Side-chain replacements in a minibinder against a phage head-tail connector protein

Target, a phage head-tail connector protein from Eubacteriales (possibly a single domain of it): MDNLERLKLRTNEPDEAILEDCLESAKAAIMARRYPFQEWPEELESRYLDLQFRVALAIYNKQGGEFETAHTENGVSRSYGSEGIPQELLLEITPMGKVTN

Starting minibinder, 88 residues: SQEERNEARLAELKMLEAMILKKLEKVFGKENVKVRAMLDMIPLEVNGEVYIIDKQNVEDVRKELSKKLSKKQMKALEELFEVAKTLQ

Modelled complex:
């Protein structure tokens, strides 16, 4: 089951373009942490595909939560890079680097 | 909330990164050093080599770099190592 289908099952979102945008945002967040100084490959490594779904869902739920509760989370929805993604999800990403030891 | 604390901390880290990077560029050359601080790690590229610095490995990275860098360059990195000790 691909990640768009997984998001459709987990959300009440009728607009696939919104879910696709969450998936692209999740892909970029993972790539930024995986490749801090390297060129990004075209596709995510297969081991991060499930993480992409979970990150995309977190992004989507944050946007929806902000819509319903805009009073206290205004600053939270702005410019999320990796900052609005639960840290536990980011910790699953092993950054590429040369330091051994 | 935890998300608000993380956002504030990341903003602080990015300010520290910007100040530290300016100093590093003067010592290493602008094209020879890059930094990208995150909540739990600081990727550092010096002279084309990438080091992923976190709270647990700061001293290992310091030791490794001391074998390759001058005393002046190592002194310039001291603030970065101190920031790394405060990571999540």
């Amino acid at each position: 089951m691909d990640n768009l289908e997984r998001l459709k099952l987990r959300t009440n979102e009728p607009d696939e373009a919104i879910l696709e945008d969450c998936l692209e945002s999740a892909k970029a967040a993972i790539m930024a942490r995986r490749y801090p100084f390297q060129e990004w490959p075209e596709e995510l490594e297969s081991r991060y595909l499930d993480l992409q779904f979970r990150v995309a869902l977190a992004i989507y739920n944050k946007q929806g939560g902000e819509f319903e509760t805009a009073h206290t989370e205004n600053g939270v929805s702005r410019s999320y890079g990796s900052e609005g993604i639960p840290q536990e999800l980011l910790l699953e990403i092993t950054p590429m680097g040369k330091v051994t030891n | 909330s935890q998300e608000e604390r993380n956002e504030a901390r990341l903003a602080e880290l990015k300010m520290l990164e910007a100040m530290i990077l300016k100093k590093l560029e003067k010592v290493f050359g602008k094209e020879n050093v890059k930094v990208r601080a995150m909540l739990d790690m600081i990727p550092l590229e010096v002279n084309g080599e990438v080091y992923i610095i976190d709270k647990q490995n700061v001293e290992d990275v310091r030791k490794e770099l001391s074998k390759k860098l001058s005393k002046k360059q190592m002194k310039a990195l001291e603030e970065l190592f101190e920031v790394a000790k405060t990571l999540q």

The site comprised the target's helical residues R33, Q87, E88 and L91 and its loop residues P36 to Q38, I85, P86 and P95 to N101. In the starting complex, binder K34, R36, P43 and E45 gathered around target F37, binder D40 formed a salt bridge with target R33, and the binder's third strand ran alongside target G97 to V99. All structures and changes in binding came from computation, and none was checked by experiment. Each design was made from, and compared with, the best one so far, called the baseline.

L10I was predicted to leave binding about the same. In the binder's first helix, leucine had grazed target E83, whereas isoleucine rested against target S82. Trading one marginal contact for another apparently mattered little, and the baseline stayed.

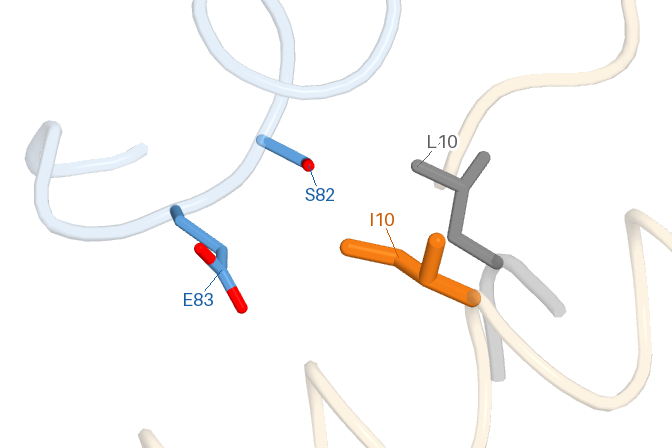
L10I near target S82 and E83, with the old side chain in gray, the new one in orange and target residues in blue. These views use one predicted model apiece and draw its polar contacts as dashes; the text goes by what most predictions agree on, which may be fewer bonds.

E7M was not expected to alter affinity appreciably. The glutamate, also in the first helix, had no steady partner, and methionine only brushed target E83. Removing a negative charge near that acidic residue brought no evident benefit, and E7 was retained.

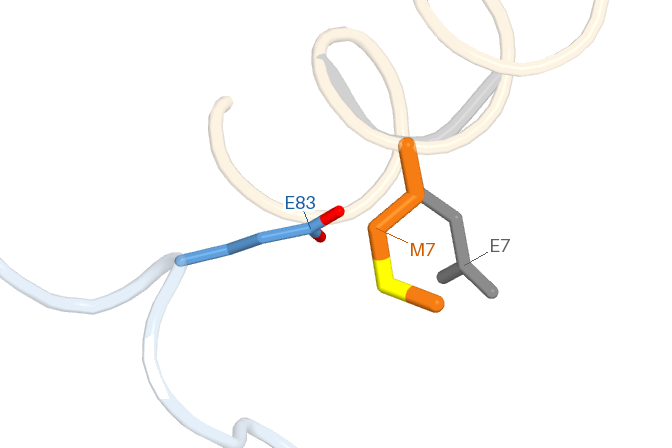
E7M beside target E83, with the old binder laid onto the new pose.

E45Y+D60N was predicted to boost binding. On the binder's second strand, tyrosine lay against target F37 as glutamate had, but offered an aromatic ring to an aromatic partner. In the second helix, D60 had only skimmed target N101, while asparagine contacted T100 and N101 and hydrogen-bonded to the N101 backbone, something its amide can do as a donor as well as an acceptor. Binder E64 also gained a hydrogen bond to target T100, and binder E7 a contact with target E83. Either replacement could have been responsible, and both entered the baseline.

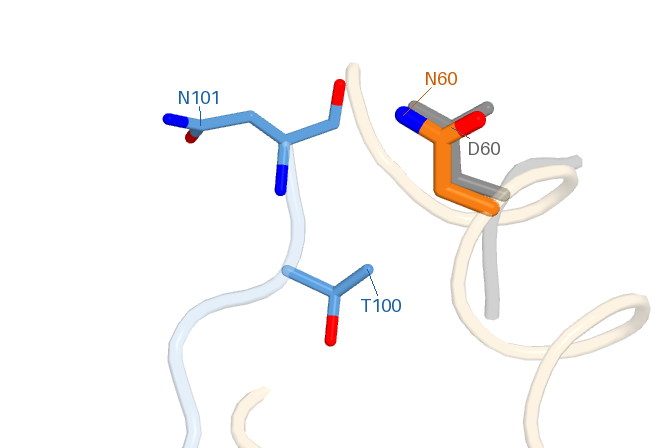
D60N with target T100 and N101.

Y51L was expected to enhance affinity. Both side chains at this third-strand position leaned on target K98, so the contacts alone did not explain the gain. Leucine may have fitted the hydrocarbon stem of the lysine better than a broad ring did. L51 was carried forward.

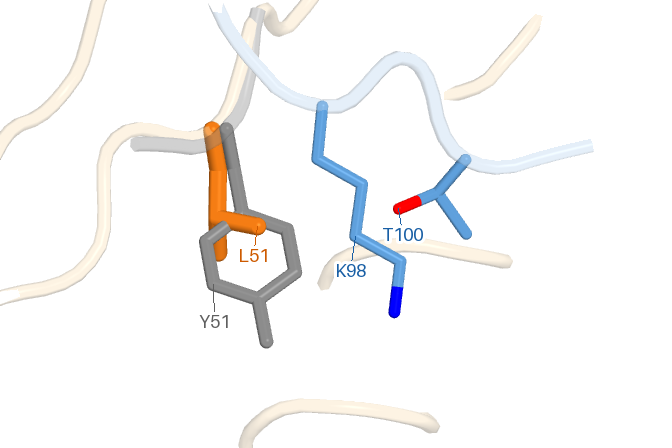
Y51L with target K98 and T100.

For R36D+L51M, the prediction was greatly diminished binding. Aspartate in the binder's loop still touched target F37, but it shortened the side chain and reversed its charge. Methionine lost the steady contact that L51 had made with target K98. The two effects could not be separated, and neither replacement was kept.

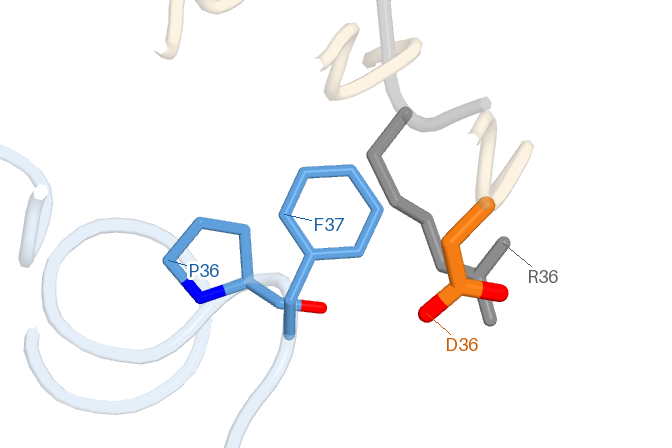
R36D with target P36 and F37.

R36L was expected to reduce affinity sharply. Arginine had lain against target F37, and with leucine the complex could no longer be modelled with confidence. This suggested that a hydrophobic side chain was not enough here, and that arginine's reach or charged tip mattered. R36 stayed.

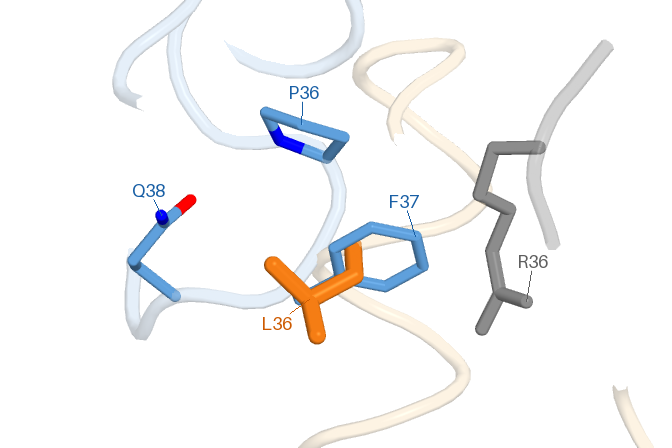
R36L near target P36, F37 and Q38, with the variant laid onto the earlier design's pose.

D40H was predicted to diminish binding. The aspartate in the binder's loop had made a salt bridge with target R33, a hydrogen bond to Q87 and a contact with L91. Histidine had none of these and met target E83 instead, with the binder in a different pose. The carboxylate probably helped fix the binder's position, and it was retained.

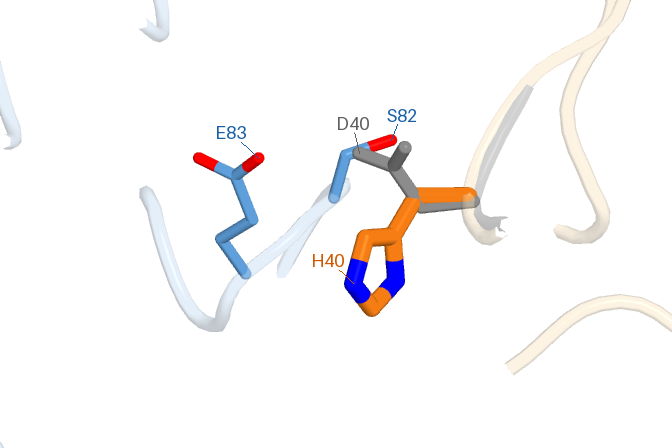
D40H near target S82 and E83, with the old binder laid onto the new pose.

A large reduction in affinity was expected from K34Y+P43Y. Binder K34, on the first strand, had touched target F37, and binder P43, on the second, had sat against target P36 and F37. The variant had no reliable placement on the target. The added rings may have crowded this patch, or losing proline may have changed the backbone, but neither replacement could be singled out. Both were dropped.

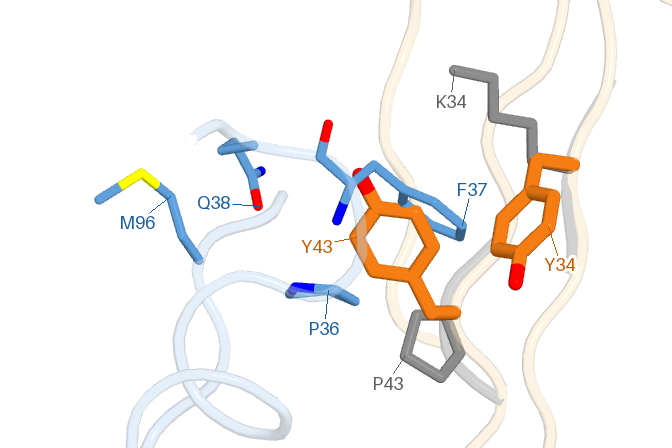
P43Y and K34Y near target P36, F37, Q38 and M96, with the variant laid onto the earlier design's pose.

V35M+L51V was predicted to diminish binding. Methionine on the binder's first strand stayed as remote from target F37 as valine had been, while the shorter V51 only grazed target K98. Binder E64 lost its salt bridge to target K98 and its hydrogen bond to T100, although binder R36 gained a hydrogen bond to the target P36 backbone. Looser packing around K98 was a plausible cause, but V35M could have contributed. The baseline was unchanged.

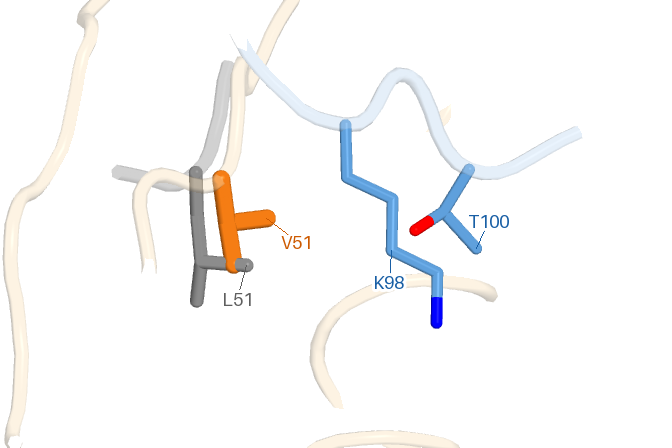
L51V with target K98 and T100.

P43L+Y45V was expected to reduce affinity. Leucine kept the proline's contacts with target P36 and F37 and reached P95, and valine still touched F37, though without tyrosine's ring. Elsewhere, binder E49 gained a salt bridge to target K98 and binder V61 met target T100. These additions did not account for the outcome, and the pair was set aside.

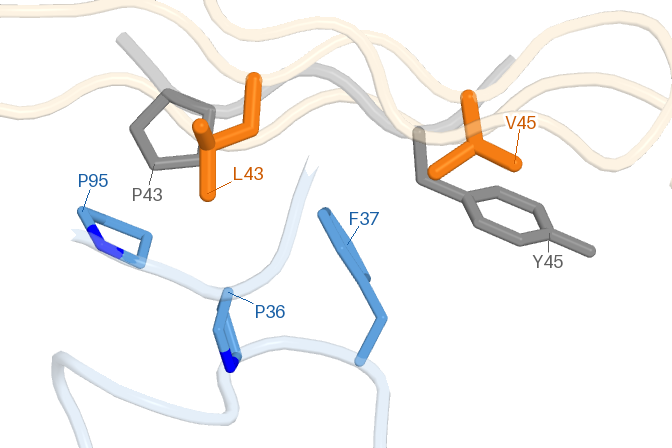
P43L and Y45V with target P36, F37 and P95.

P43L alone was also predicted to diminish binding. It produced the same added contacts, so it was sufficient for a loss without Y45V. Proline restricts the backbone and presents a compact ring, and those properties may have been worth more than leucine's longer reach toward target P95. P43 was retained.

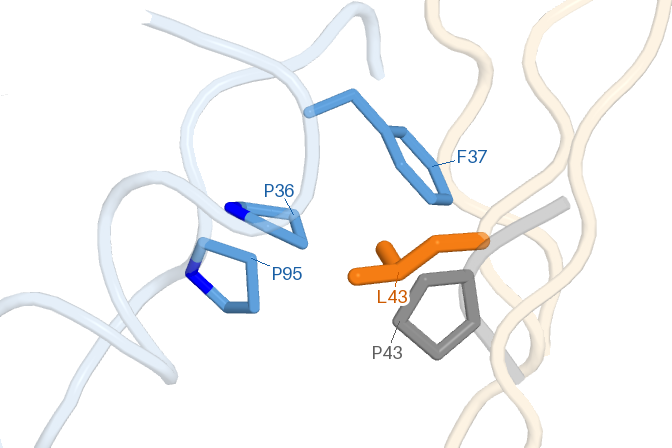
P43L with target P36, F37 and P95.

With V35W, predicted binding was essentially unchanged. Despite its size, tryptophan made only the same glancing contact with target F37 as valine, which suggested that its bulk lay mostly away from the interface. Binder V61 gained a contact with target T100, but the baseline stayed.

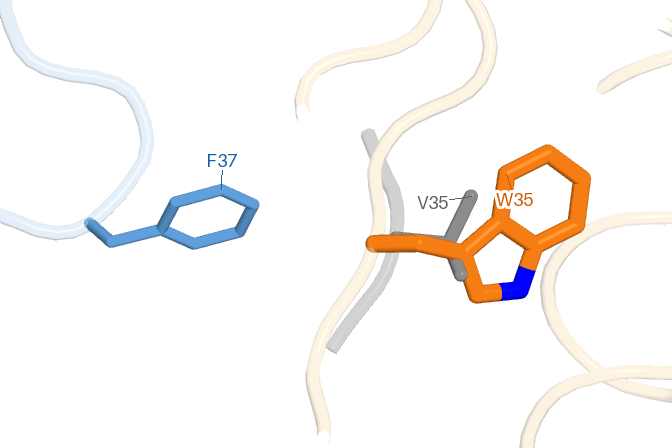
V35W near target F37.

Y45I was expected to reduce affinity substantially. Isoleucine still touched target F37, but the pose shifted, and binder M38, L39 and D40 lost their contacts with target R33, Q87 and L91, respectively. A new hydrogen bond from binder R36 to the target P36 backbone did not compensate. Tyrosine's flat ring may have helped seat the binder, although the milder loss with P43L+Y45V showed that lacking it did not fully explain the result. Y45 was kept.

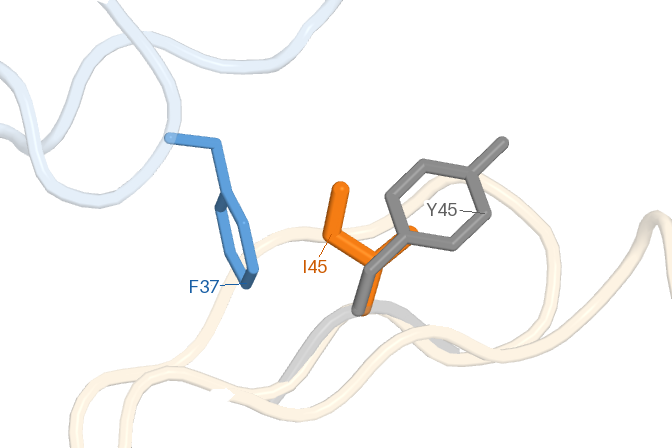
Y45I with target F37, with the old binder laid onto the new pose.

I52V was predicted to boost binding. This third-strand residue kept its contacts with target P95 and G97 and its backbone hydrogen bond with K98, while giving up contact with V99. Binder E3 gained a hydrogen bond to the target Q87 backbone, and binder L39 moved off Q87. Valine retains the branching that favors strands and is one carbon smaller, which may have let the paired backbones settle more comfortably. V52 joined the baseline.

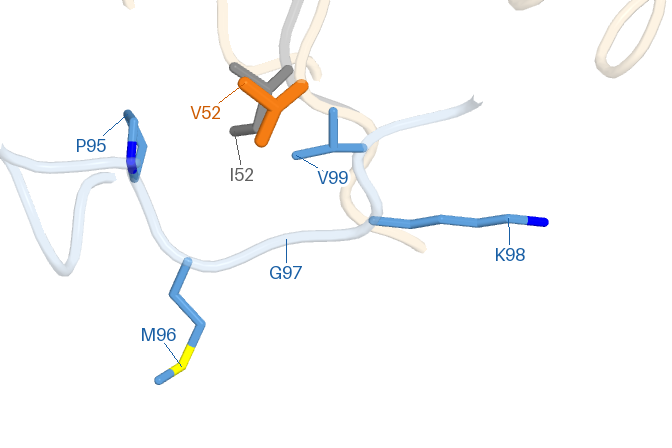
I52V alongside target P95 to V99.

Binding was predicted to diminish greatly with A8E+M38Y. Neither alanine nor glutamate at position 8 of the binder's first helix had a steady target contact. In the binder's loop, M38 had touched both target R33 and P95, whereas tyrosine touched only R33, and binder R36 lost contact with target P36. The visible damage centered on the loop, though the pair alone could not prove that. Neither replacement was kept.

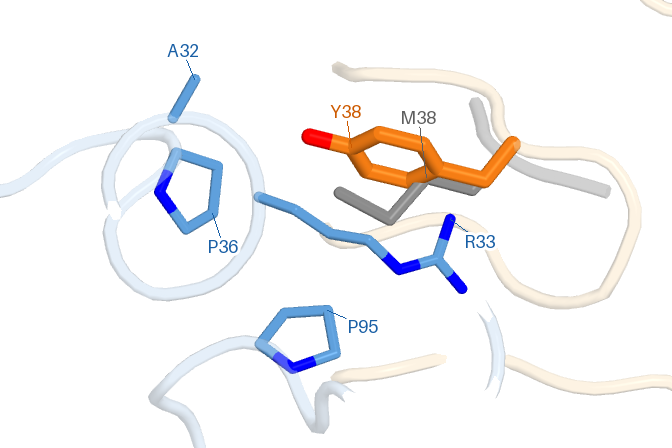
M38Y with target A32, R33, P36 and P95.

M38Y by itself was expected to reduce affinity sharply, so A8E was not needed for such a loss. This time tyrosine kept contact with both target R33 and P95, and binder L39 regained target Q87, so missing contacts were not the explanation. Flexible methionine may have fitted between those residues in a way that a rigid ring could not. M38 stayed.

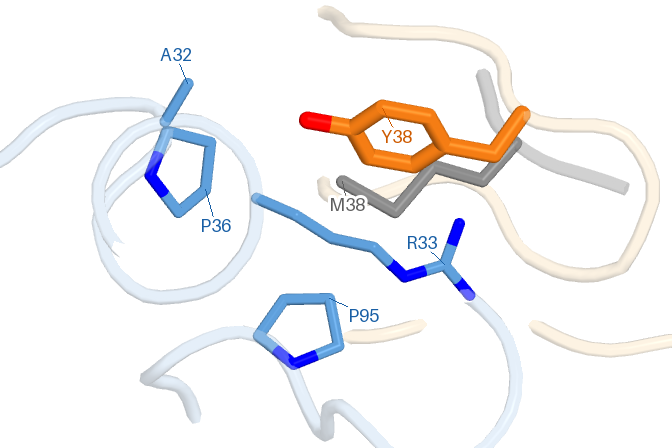
M38Y as a single replacement, with target A32, R33, P36 and P95.

R36M was predicted to diminish binding greatly. Methionine preserved the arginine's contacts with target P36 and F37. Binder E3 exchanged its hydrogen bond to the target Q87 backbone for a salt bridge with target K62, and binder L39 touched Q87. Together with the leucine and aspartate variants, this pointed to a role for arginine's positively charged, hydrogen-bonding tip, although the baseline showed no steady polar partner for it on the target. R36 was retained.

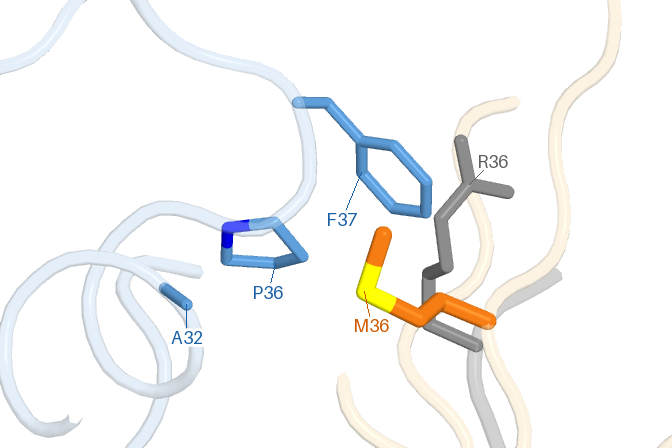
R36M with target A32, P36 and F37.

D40Y+N60S was expected to reduce affinity by a wide margin. Tyrosine gave up the aspartate's salt bridge with target R33 and contact with L91, lying against target G81 and E83 in a different pose. Serine lost what had become only a light contact between binder N60 and target T100 and N101. The resemblance to D40H implicated the lost carboxylate, though N60S was not tested alone. Both were discarded.

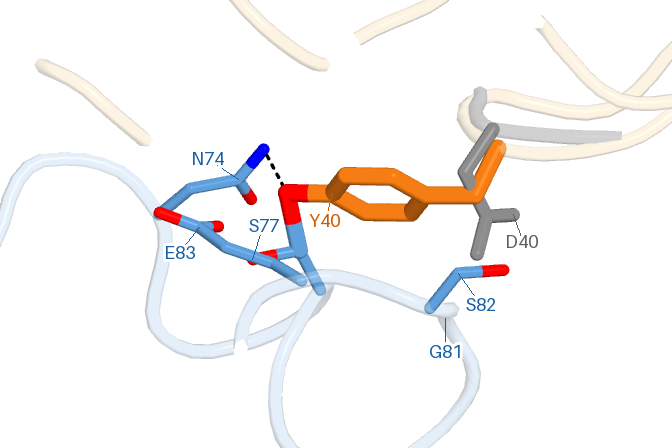
D40Y near target N74, S77, G81, S82 and E83, with the old binder laid onto the new pose.

V35I was predicted to diminish binding severely. Like valine, isoleucine hardly reached target F37. Binder M38 and P43 lost contact with target P95, and binder E3 lost its hydrogen bond to the Q87 backbone, while E3 gained a salt bridge with target K62 and binder M41 met target R33. The effect appeared indirect. Size alone could not explain it, since tryptophan had been tolerated in an earlier baseline. V35 stayed.

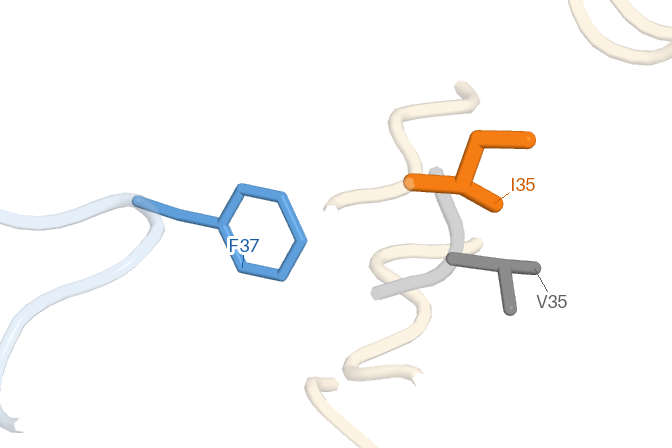
V35I near target F37.

The best design overall carried E45Y+Y51L+I52V+D60N. It had a confidently modelled interface and was expected to have far higher affinity than the starting minibinder.

Its sequence: SQEERNEARLAELKMLEAMILKKLEKVFGKENVKVRAMLDMIPLYVNGEVLVIDKQNVENVRKELSKKLSKKQMKALEELFEVAKTLQ

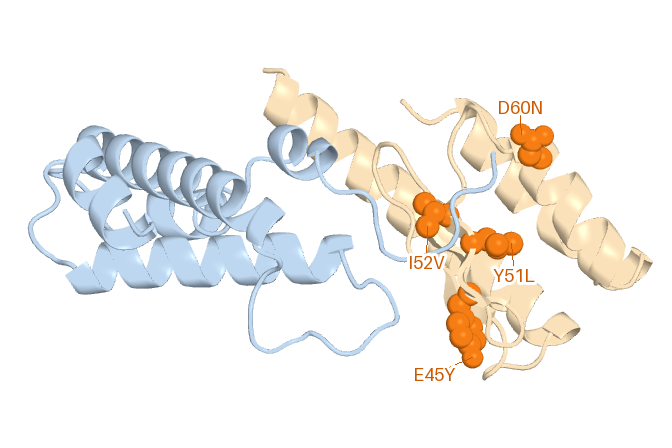
The whole final complex, with the target in pale blue, the binder in pale orange and the side chains that differ from the start as orange spheres.

The predictions favored a binder that surrounded target P36 and F37 with arginine at 36, compact proline at 43 and aromatic tyrosine at 45, with K34 alongside. In the binder's loop, they favored flexible methionine at 38, between target R33 and P95, and negatively charged aspartate at 40, paired with R33. Along target P95 to K98, they favored a strand with backbone hydrogen bonds from positions 50 and 52, leucine at 51 against K98 and small valine at 52. Polar binder residues covered the target's tail, with N57 and E64 hydrogen-bonding to T100 and E64 pairing with K98. N60 was retained, but its own contribution was never isolated.

The predictions argued against aromatic rings at binder positions 38 and 40, removing the arginine at 36 or the proline at 43, and isoleucine at 35 or 45. The replacements tried at 7 and 10 offered little. Added contacts were a poor guide by themselves, since several designs gained them while predicted binding fell.